# A helical minibinder against the recombinase XerC

The starting design is a minibinder of 63 residues in four helices, modelled against the site-specific recombinase XerC.

Target sequence: MNINQKHEVDEKFSEYIHAFSLWMKQSGFTDATQREYLREVYTYLYSLRGEVPERAGKMNVINFLVSKQNSAGNRTRNRSLSAIRSFYIALIDFEMATRNPAMEVKKSKTEKNKKPVYLEEEEIVESLKYIQGRYRNRNIAIFLLMGYCGLRVGEVNRLDLHDFNKEKGIIHVFGKGRKWNEIPLPKILVDILVKIAEERIEPYHKKENAFFVSQKGRRLSVRQIQTIANQTFTALKEENPSVSNMKLSCHKLRHSFATMLLKKGVDVRVVKELLGHSSIETTMIYTHVNDEQKKNAMASVNIPLTANI

Starting binder sequence: MSSFEEQLEAIESMDEDDMELLVIYLDVRGLTREEARALYRALSRNSDARDLLDRAYRDFYGL

Folding the sequences together gives this model.
Amino acid sequence: MNINQKHEVDEKFSEYIHAFSLWMKQSGFTDATQREYLREVYTYLYSLRGEVPERAGKMNVINFLVSKQNSAGNRTRNRSLSAIRSFYIALIDFEMATRNPAMEVKKSKTEKNKKPVYLEEEEIVESLKYIQGRYRNRNIAIFLLMGYCGLRVGEVNRLDLHDFNKEKGIIHVFGKGRKWNEIPLPKILVDILVKIAEERIEPYHKKENAFFVSQKGRRLSVRQIQTIANQTFTALKEENPSVSNMKLSCHKLRHSFATMLLKKGVDVRVVKELLGHSSIETTMIYTHVNDEQKKNAMASVNIPLTANI
Amino acid sequence: MSSFEEQLEAIESMDEDDMELLVIYLDVRGLTREEARALYRALSRNSDARDLLDRAYRDFYGL
């Protein structure tokens, strides 16, 4: 932006720029962020072609962001949108605007025809039909632990025999932040895990405690778990047009679990605890989530399987 | 104070997992006017949080 363009903006929009600068200072923004945001707002105001910011709509914001994307790439686009959103928050706080058109821009123009990538509960159940072969029951259990209990692929890999308590119907998961998480299991998954433990492949090393053992007698690897899931997704996508264009992975099973619980009205704090999210600071804030709340959340999950496993 | 508003108090300490759950929450529940204002204010102060949220958003929508 040249010096003449900057002066034009200053002449016409000085009160808006002053209000935004003051708002950022009182809000505790760093000097670096304040400079970055002012630069973006100057360019945005210039793009309005004389229109005042409080009359600008989402189309004005979209047009500006499209011009930035064409010239500067994704990082600059994200910075521009954040600056414009903050600008309108400041204007609303100073009663200089009544709405924020940048918040109405949900990136729809650059991300057209996008929908969330997760499996509906019915699609998870459908996918189980495509788990076949000698180790079908083991692989169904692996899939259900990720899709109905929210386990990460690494947590499935690390699961040991001692982590499953069939009498209490729980598993202990050593997760992120070096924290143990206790997850109540749906009854049918308890029954499946009991059967898998009875059918467990004899490990090559006698001291191998892995819950899931490969055909070679070793702890089932992260890569092997991913391969099992990806083969299942491939088959599901071939048979179900609604998911055929989705980029599916083990992590998307975890997204599916979180989505399902939130749709059922489960408190987000309970979902976070079941997922095993852990910064030490965040965990301390939510230590009041108890076992009964986790049990009630998991009781809302029904795995519609018959006794044919 | 809602449990979502409590989550926003720690936005500067949110990691990728927290941001993923935030995106899923937004998709499923949406935000009240007050929650939206709190989120926008918090994100305005923290560029790292904005970048993490954008990555989580793109991943959830397959972008």

Binder helix 2 makes much of the interface. Its Leu21, Ile24, Tyr25 and Val28 lie along a largely nonpolar patch around target Leu262 and Val268. Nearby, binder Asp15, Asp17 and Asp18 pair with target Arg152, Lys176 and Lys272. Helix 1 reaches target Arg269, helix 3 touches target Ile89, and the binder's C-terminal end follows the target loop from Lys114 to Tyr118.

All structures here, and all gains and losses in binding, are computational estimates rather than measurements. Each variant is made from the running best and compared with it, and changes always refer to the binder.

## D15M + D18E

Swapping in D15M + D18E is predicted to leave a weaker binder. Loop residue Asp15 forms a salt bridge with target Lys176, and Asp18 in helix 2 forms one with target Lys272. Methionine removes the first charge, while glutamate extends the second. The variant cannot be placed reliably, so disrupted charge pairing is only a possible cause. The starting design stays.

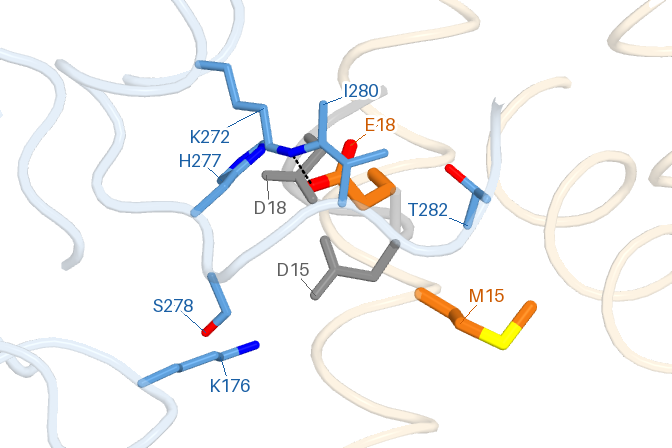
D15M and D18E near target Lys176, Lys272 and His277, with old side chains gray, new ones orange and target residues blue. Dashes in these pictures mark polar contacts in a single prediction; the text goes by what most predictions agree on, which may be fewer bonds.

## Y25F + Y40L

Predicted binding with Y25F + Y40L worsens sharply. Binder Tyr25 rests against target Leu262 and Val268, and Tyr40 in helix 3 against target Ile89. One loses its hydroxyl and the other its aromatic ring. Without a trustworthy pose, the new contacts are unknown, and neither change is kept.

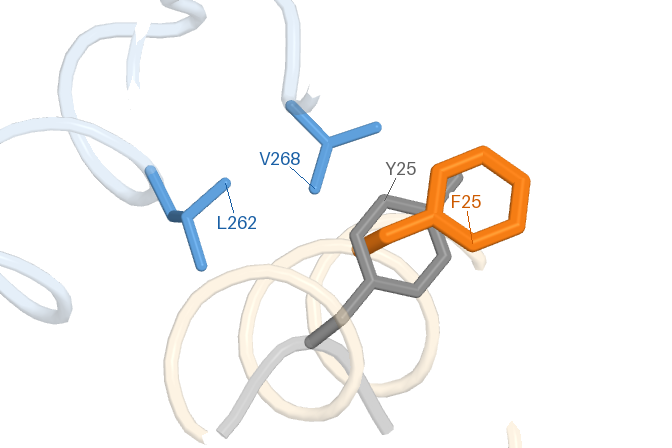
Y25F beside target Leu262 and Val268, with the variant laid onto the earlier design's pose.

## Q7L + Y40E

It seems that Q7L + Y40E, placed in the running best, is favorable to predicted binding. Gln7 in helix 1 hydrogen-bonds to target Lys272 and Tyr286, whereas Leu7 only grazes target Val268. Binder Glu40 gives up the contact with target Ile89 and finds no consistent partner.

These local losses do not explain the gain. The binder also shifts, bringing its Ser47 into a hydrogen bond with target Thr33, so the new placement may matter more. Both changes carry forward.

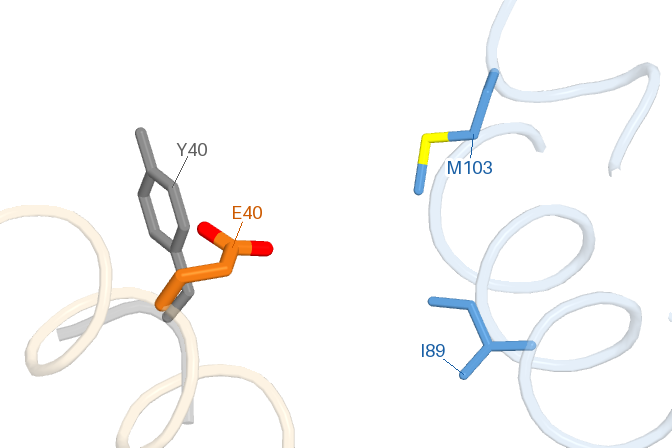
Y40E with target Ile89 and Met103.

## D18E + S47P

The expected effect of D18E + S47P on affinity is beneficial. Binder Asp18 pairs with target Lys272 and hydrogen-bonds to His277, while Glu18 only brushes them. In helix 4, Pro47 trades serine's hydrogen bonds to target Thr33 for contact with target Phe29.

Proline's nonpolar ring suits an aromatic neighbor, and binder Ser44 and Arg45 now reach target Ser86 and Ile89. Better seating of this region is plausible, though neither change is isolated. Both join the running best.

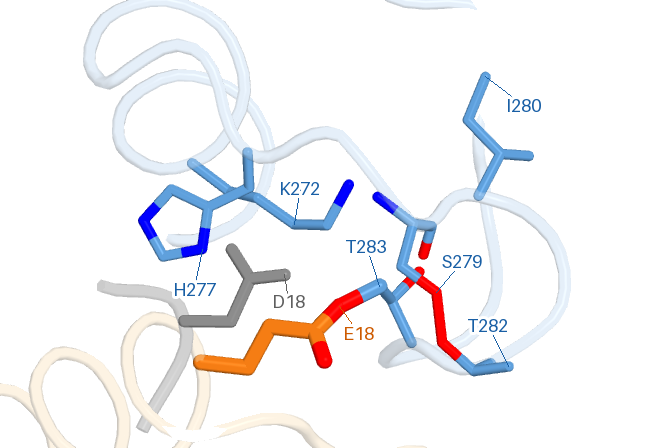
D18E among target Lys272, His277, Ser279 and Thr282.

## D27E + Y61F

Carrying D27E + Y61F, the binder is predicted to bind far worse than the running best. In helix 2, Glu27 lies more fully against target Pro116 than Asp27 does. In helix 4, Phe61 keeps tyrosine's contacts with target Lys114, Lys115 and Pro116. Binder Arg45 leaves target Ile89, but the contacts do not account for so large a drop. The pair is discarded.

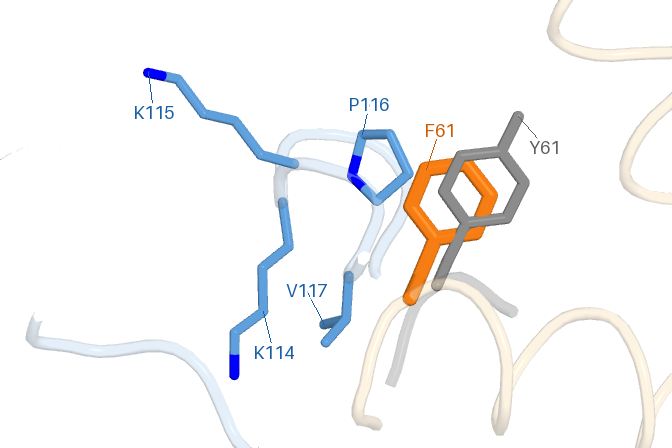
Y61F beside target Lys114, Lys115, Pro116 and Val117.

## M14A + D59S

Swapping in M14A + D59S is expected to give a much weaker binder. Neither methionine nor alanine at loop position 14 holds a target contact. Asp59 in helix 4 engages target Lys252 through a backbone hydrogen bond and a salt bridge, and serine keeps only the former. The missing charge is a likely cost, although Met14 could matter within the binder. Neither change is retained.

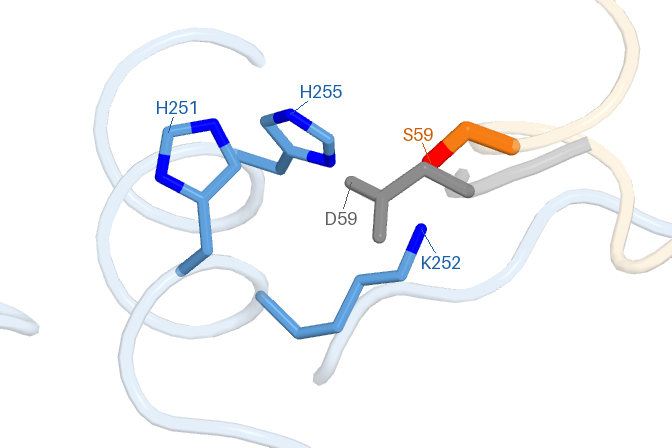
D59S with target His251, Lys252 and His255.

## A10S

Computed binding with A10S improves. Ala10 in helix 1 skims target Ile285, and Ser10 is in similarly light contact with target Lys272. The binder moves, and its Ser3 gains hydrogen bonds to target Asp267 and Arg269 while helix 3 loses contacts. The small polar side chain may act indirectly, by favoring a better position for helix 1. It carries forward.

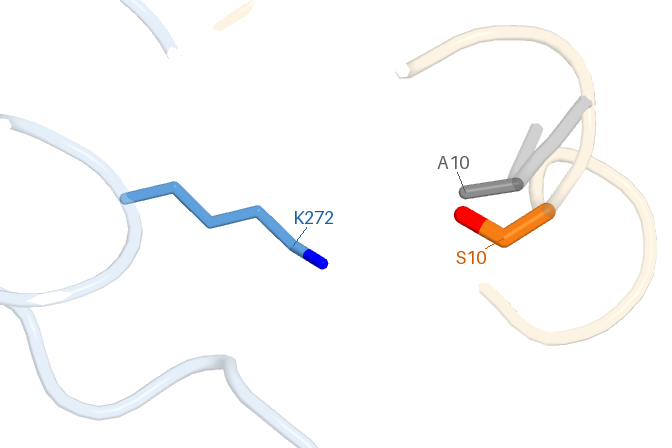
A10S near target Lys272, with the earlier binder laid onto the variant's pose.

## E18S

E18S appears unfavorable to modelled binding when placed in the running best. Binder Glu18 now lies against target His277, whereas the shorter serine only just reaches target Lys272. Neighboring binder Asp17 and Glu20 lose hydrogen bonds to target His277 and His255. Glutamate's reach, its charge or both probably help seat this end of helix 2, and Glu18 stays.

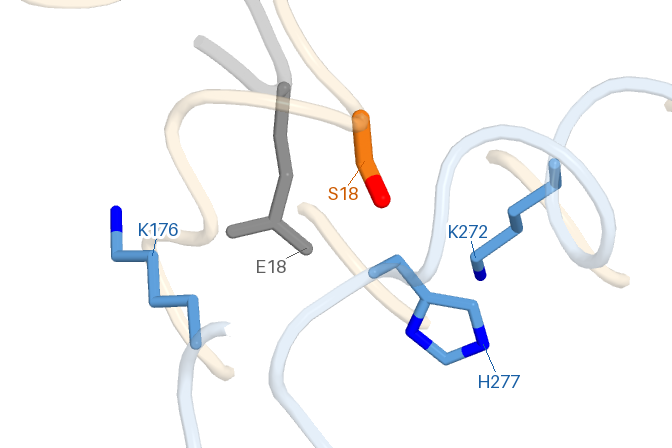
E18S with target Lys176, Lys272 and His277.

## Y25V + G62K

The predicted effect of Y25V + G62K on affinity is strongly detrimental. Binder Tyr25 spans target Leu262 and Val268, but valine reaches only Val268, and the pose moves. In the binder's tail, Gly62 lightly touches target Val117, while Lys62 puts a positive charge near target Lys247. Lost packing and repulsion could both contribute. The running best is unchanged.

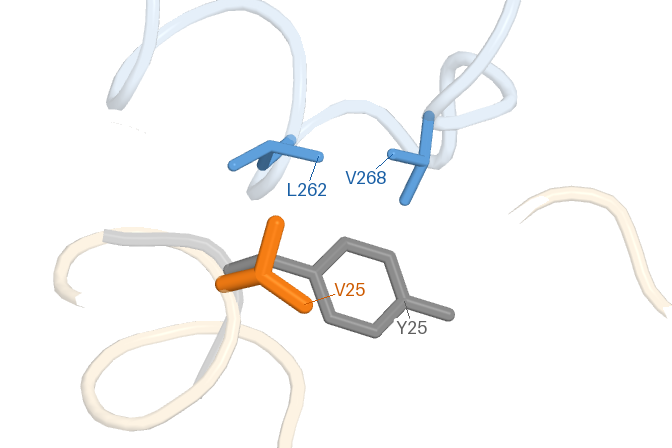
Y25V beside target Leu262 and Val268, with the earlier binder laid onto the variant's pose.

## L21G

Carrying L21G, the binder is computed to bind far worse than the running best. Leu21 in helix 2 nestles among target Val268, Val271, Lys272 and Leu275. Glycine keeps none of these contacts, and the binder shifts, its Ser3 losing hold of the target. The change probably leaves a hydrophobic site unfilled and may also loosen the helix. Leu21 stays.

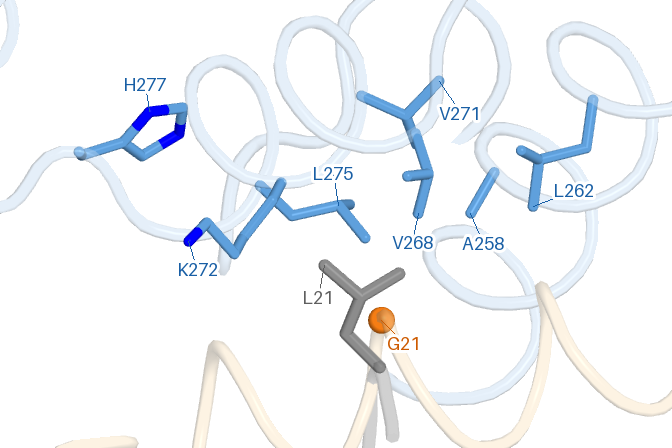
L21G amid target Val268, Val271, Lys272 and Leu275.

## D17L

Swapping in D17L is predicted to weaken binding. Asp17, early in helix 2, forms salt bridges with target Arg152 and Arg254 and a hydrogen bond with His277. Leucine makes only glancing contact with those arginines and target His251. A nonpolar side chain seems poorly suited to this basic site, even though binder Glu18 gains a salt bridge to target Lys272. Asp17 is retained.

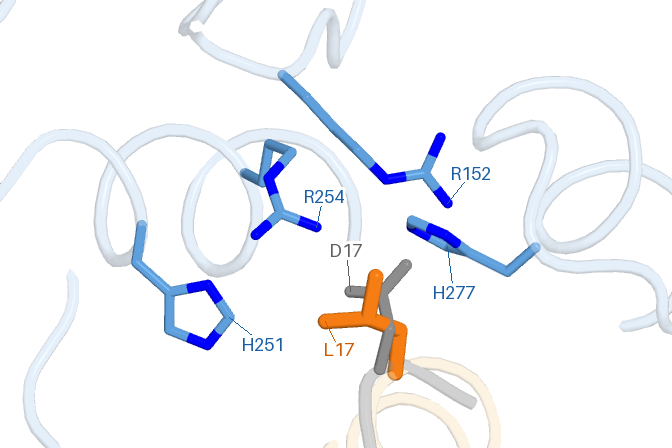
D17L with target Arg152, His251, Arg254 and His277.

## L26A + F60W

Modelled binding with L26A + F60W improves. Position 26 in helix 2 has no lasting target contact either way. In helix 4, Trp60 keeps phenylalanine's contacts with target Pro116, Tyr118 and His255, and its backbone hydrogen bond to Val117.

The larger ring may cover this site more fully, and elsewhere binder Glu40 gains a salt bridge with target Lys107. An indirect contribution from Ala26 cannot be excluded. Both changes carry forward.

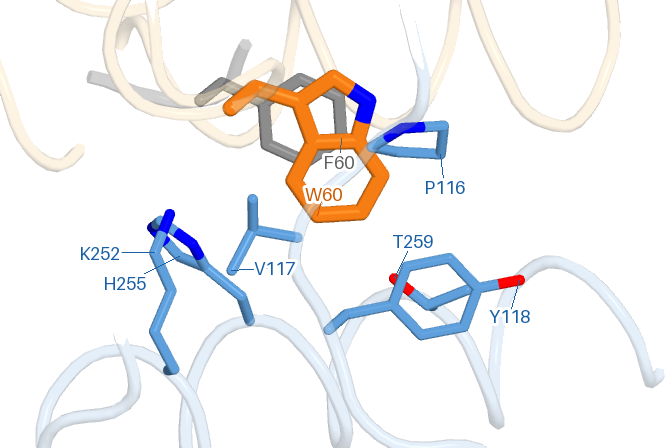
F60W among target Pro116, Val117, Tyr118 and His255.

## Y25R + R45F

In the running best, Y25R + R45F seems highly unfavorable to predicted binding. Binder Arg25 keeps target Val268 but loses Leu262, and brings its positive charge near target Lys272. In helix 3, Arg45 leans on target Ile89 and pairs with Asp93, while phenylalanine finds no stable partner. The pose shifts, and either mismatch could be responsible. Both changes are dropped.

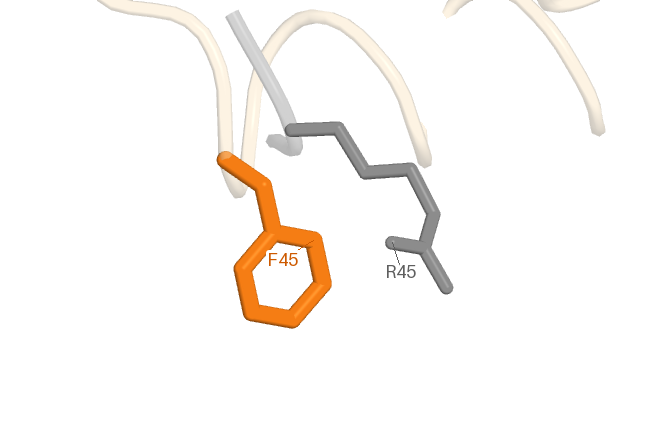
R45F, with the earlier binder laid onto the variant's pose and no target residue close enough to draw.

## L7F + R29Q

The computed effect of L7F + R29Q on affinity is detrimental. Binder Phe7 touches target Val268 and Lys272, as leucine does. Arg29 in helix 2 lies against target Leu262 and hydrogen-bonds to the Val266 backbone, whereas glutamine only bonds to the Leu262 backbone. Binder Asp15 also loses its salt bridge to target Lys176. Shorter reach at 29 or extra bulk at 7 may be the cost, and neither is kept.

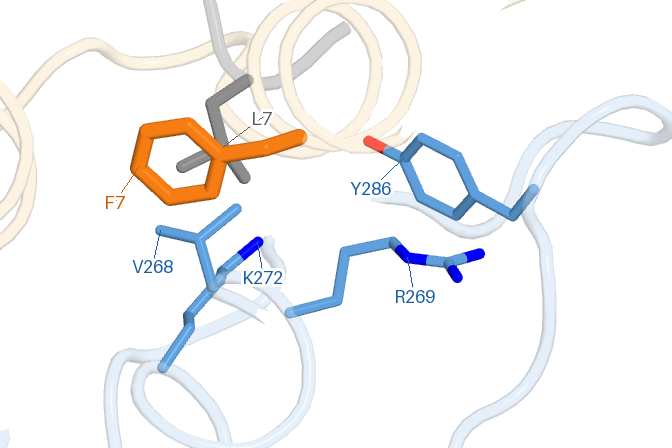
L7F with target Val268, Arg269, Lys272 and Tyr286.

## L21S + R45D

Carrying L21S + R45D, the binder is expected to bind much worse than the running best. Binder Ser21 retains target Lys272 but loses Val268, Val271 and Leu275. Binder Asp45 loses arginine's contacts with target Ile89 and Asp93, as might be expected of a charge reversal. The result echoes L21G and suggests a need for nonpolar bulk at 21, though both changes may contribute. The variant is set aside.

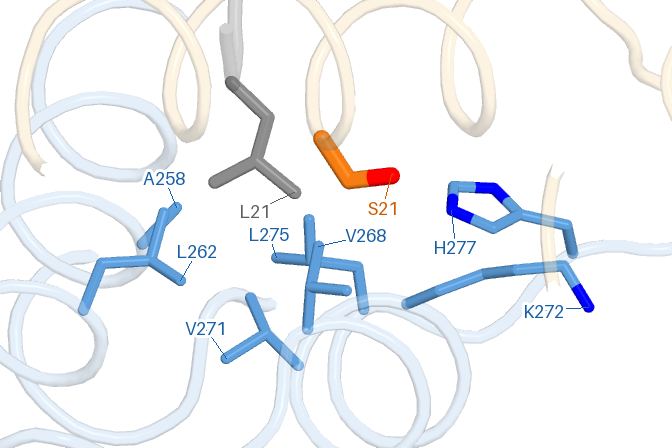
L21S amid target Val268, Val271, Lys272 and Leu275.

## The final design

The overall best is the L26A + F60W variant, which carries Q7L + A10S + D18E + L26A + Y40E + S47P + F60W relative to the start. It is predicted to bind far better than the starting design, and its interface is modelled with confidence.

Final binder sequence: MSSFEELLESIESMDEDEMELLVIYADVRGLTREEARALERALSRNPDARDLLDRAYRDWYGL

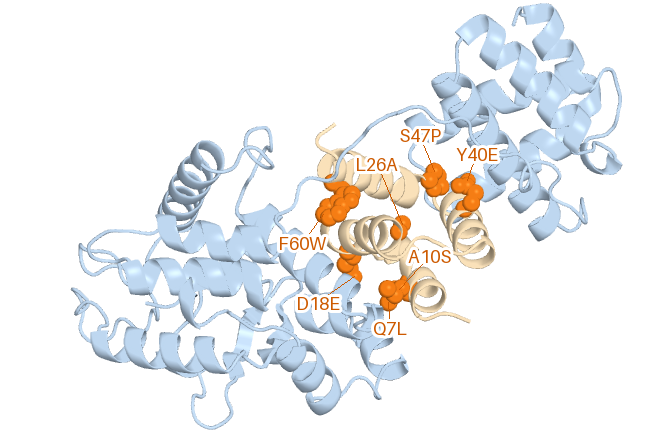
The whole final complex, with the target pale blue, the binder pale orange and side chains that differ from the start as orange spheres.

## What XerC wants from a binder

The predictions favor a hydrophobic face on binder helix 2, with Leu21, Ile24, Tyr25 and Val28 covering the target patch around Leu262 and Val268. Leu21 has the clearest support. Every variant replacing Tyr25 fares far worse, though each includes a second change.

Around that face, they favor complementary charges: binder Asp17 against target Arg152 and Arg254 and, on less direct evidence, binder Asp59 against target Lys252 and binder Arg45 against target Asp93. Single changes also support glutamate over serine at binder position 18 and serine over alanine at 10. Binder Trp60 against target Pro116 and Tyr118, Pro47 against target Phe29, Leu7 against target Val268 and Glu40 near target Arg85 and Lys107 all suit their surroundings, but each arrives as half of a pair.

The predictions argue against small or polar residues at binder position 21, a nonpolar residue at 17 and, more tentatively, added positive charge at 25 or 62, where target lysines lie close.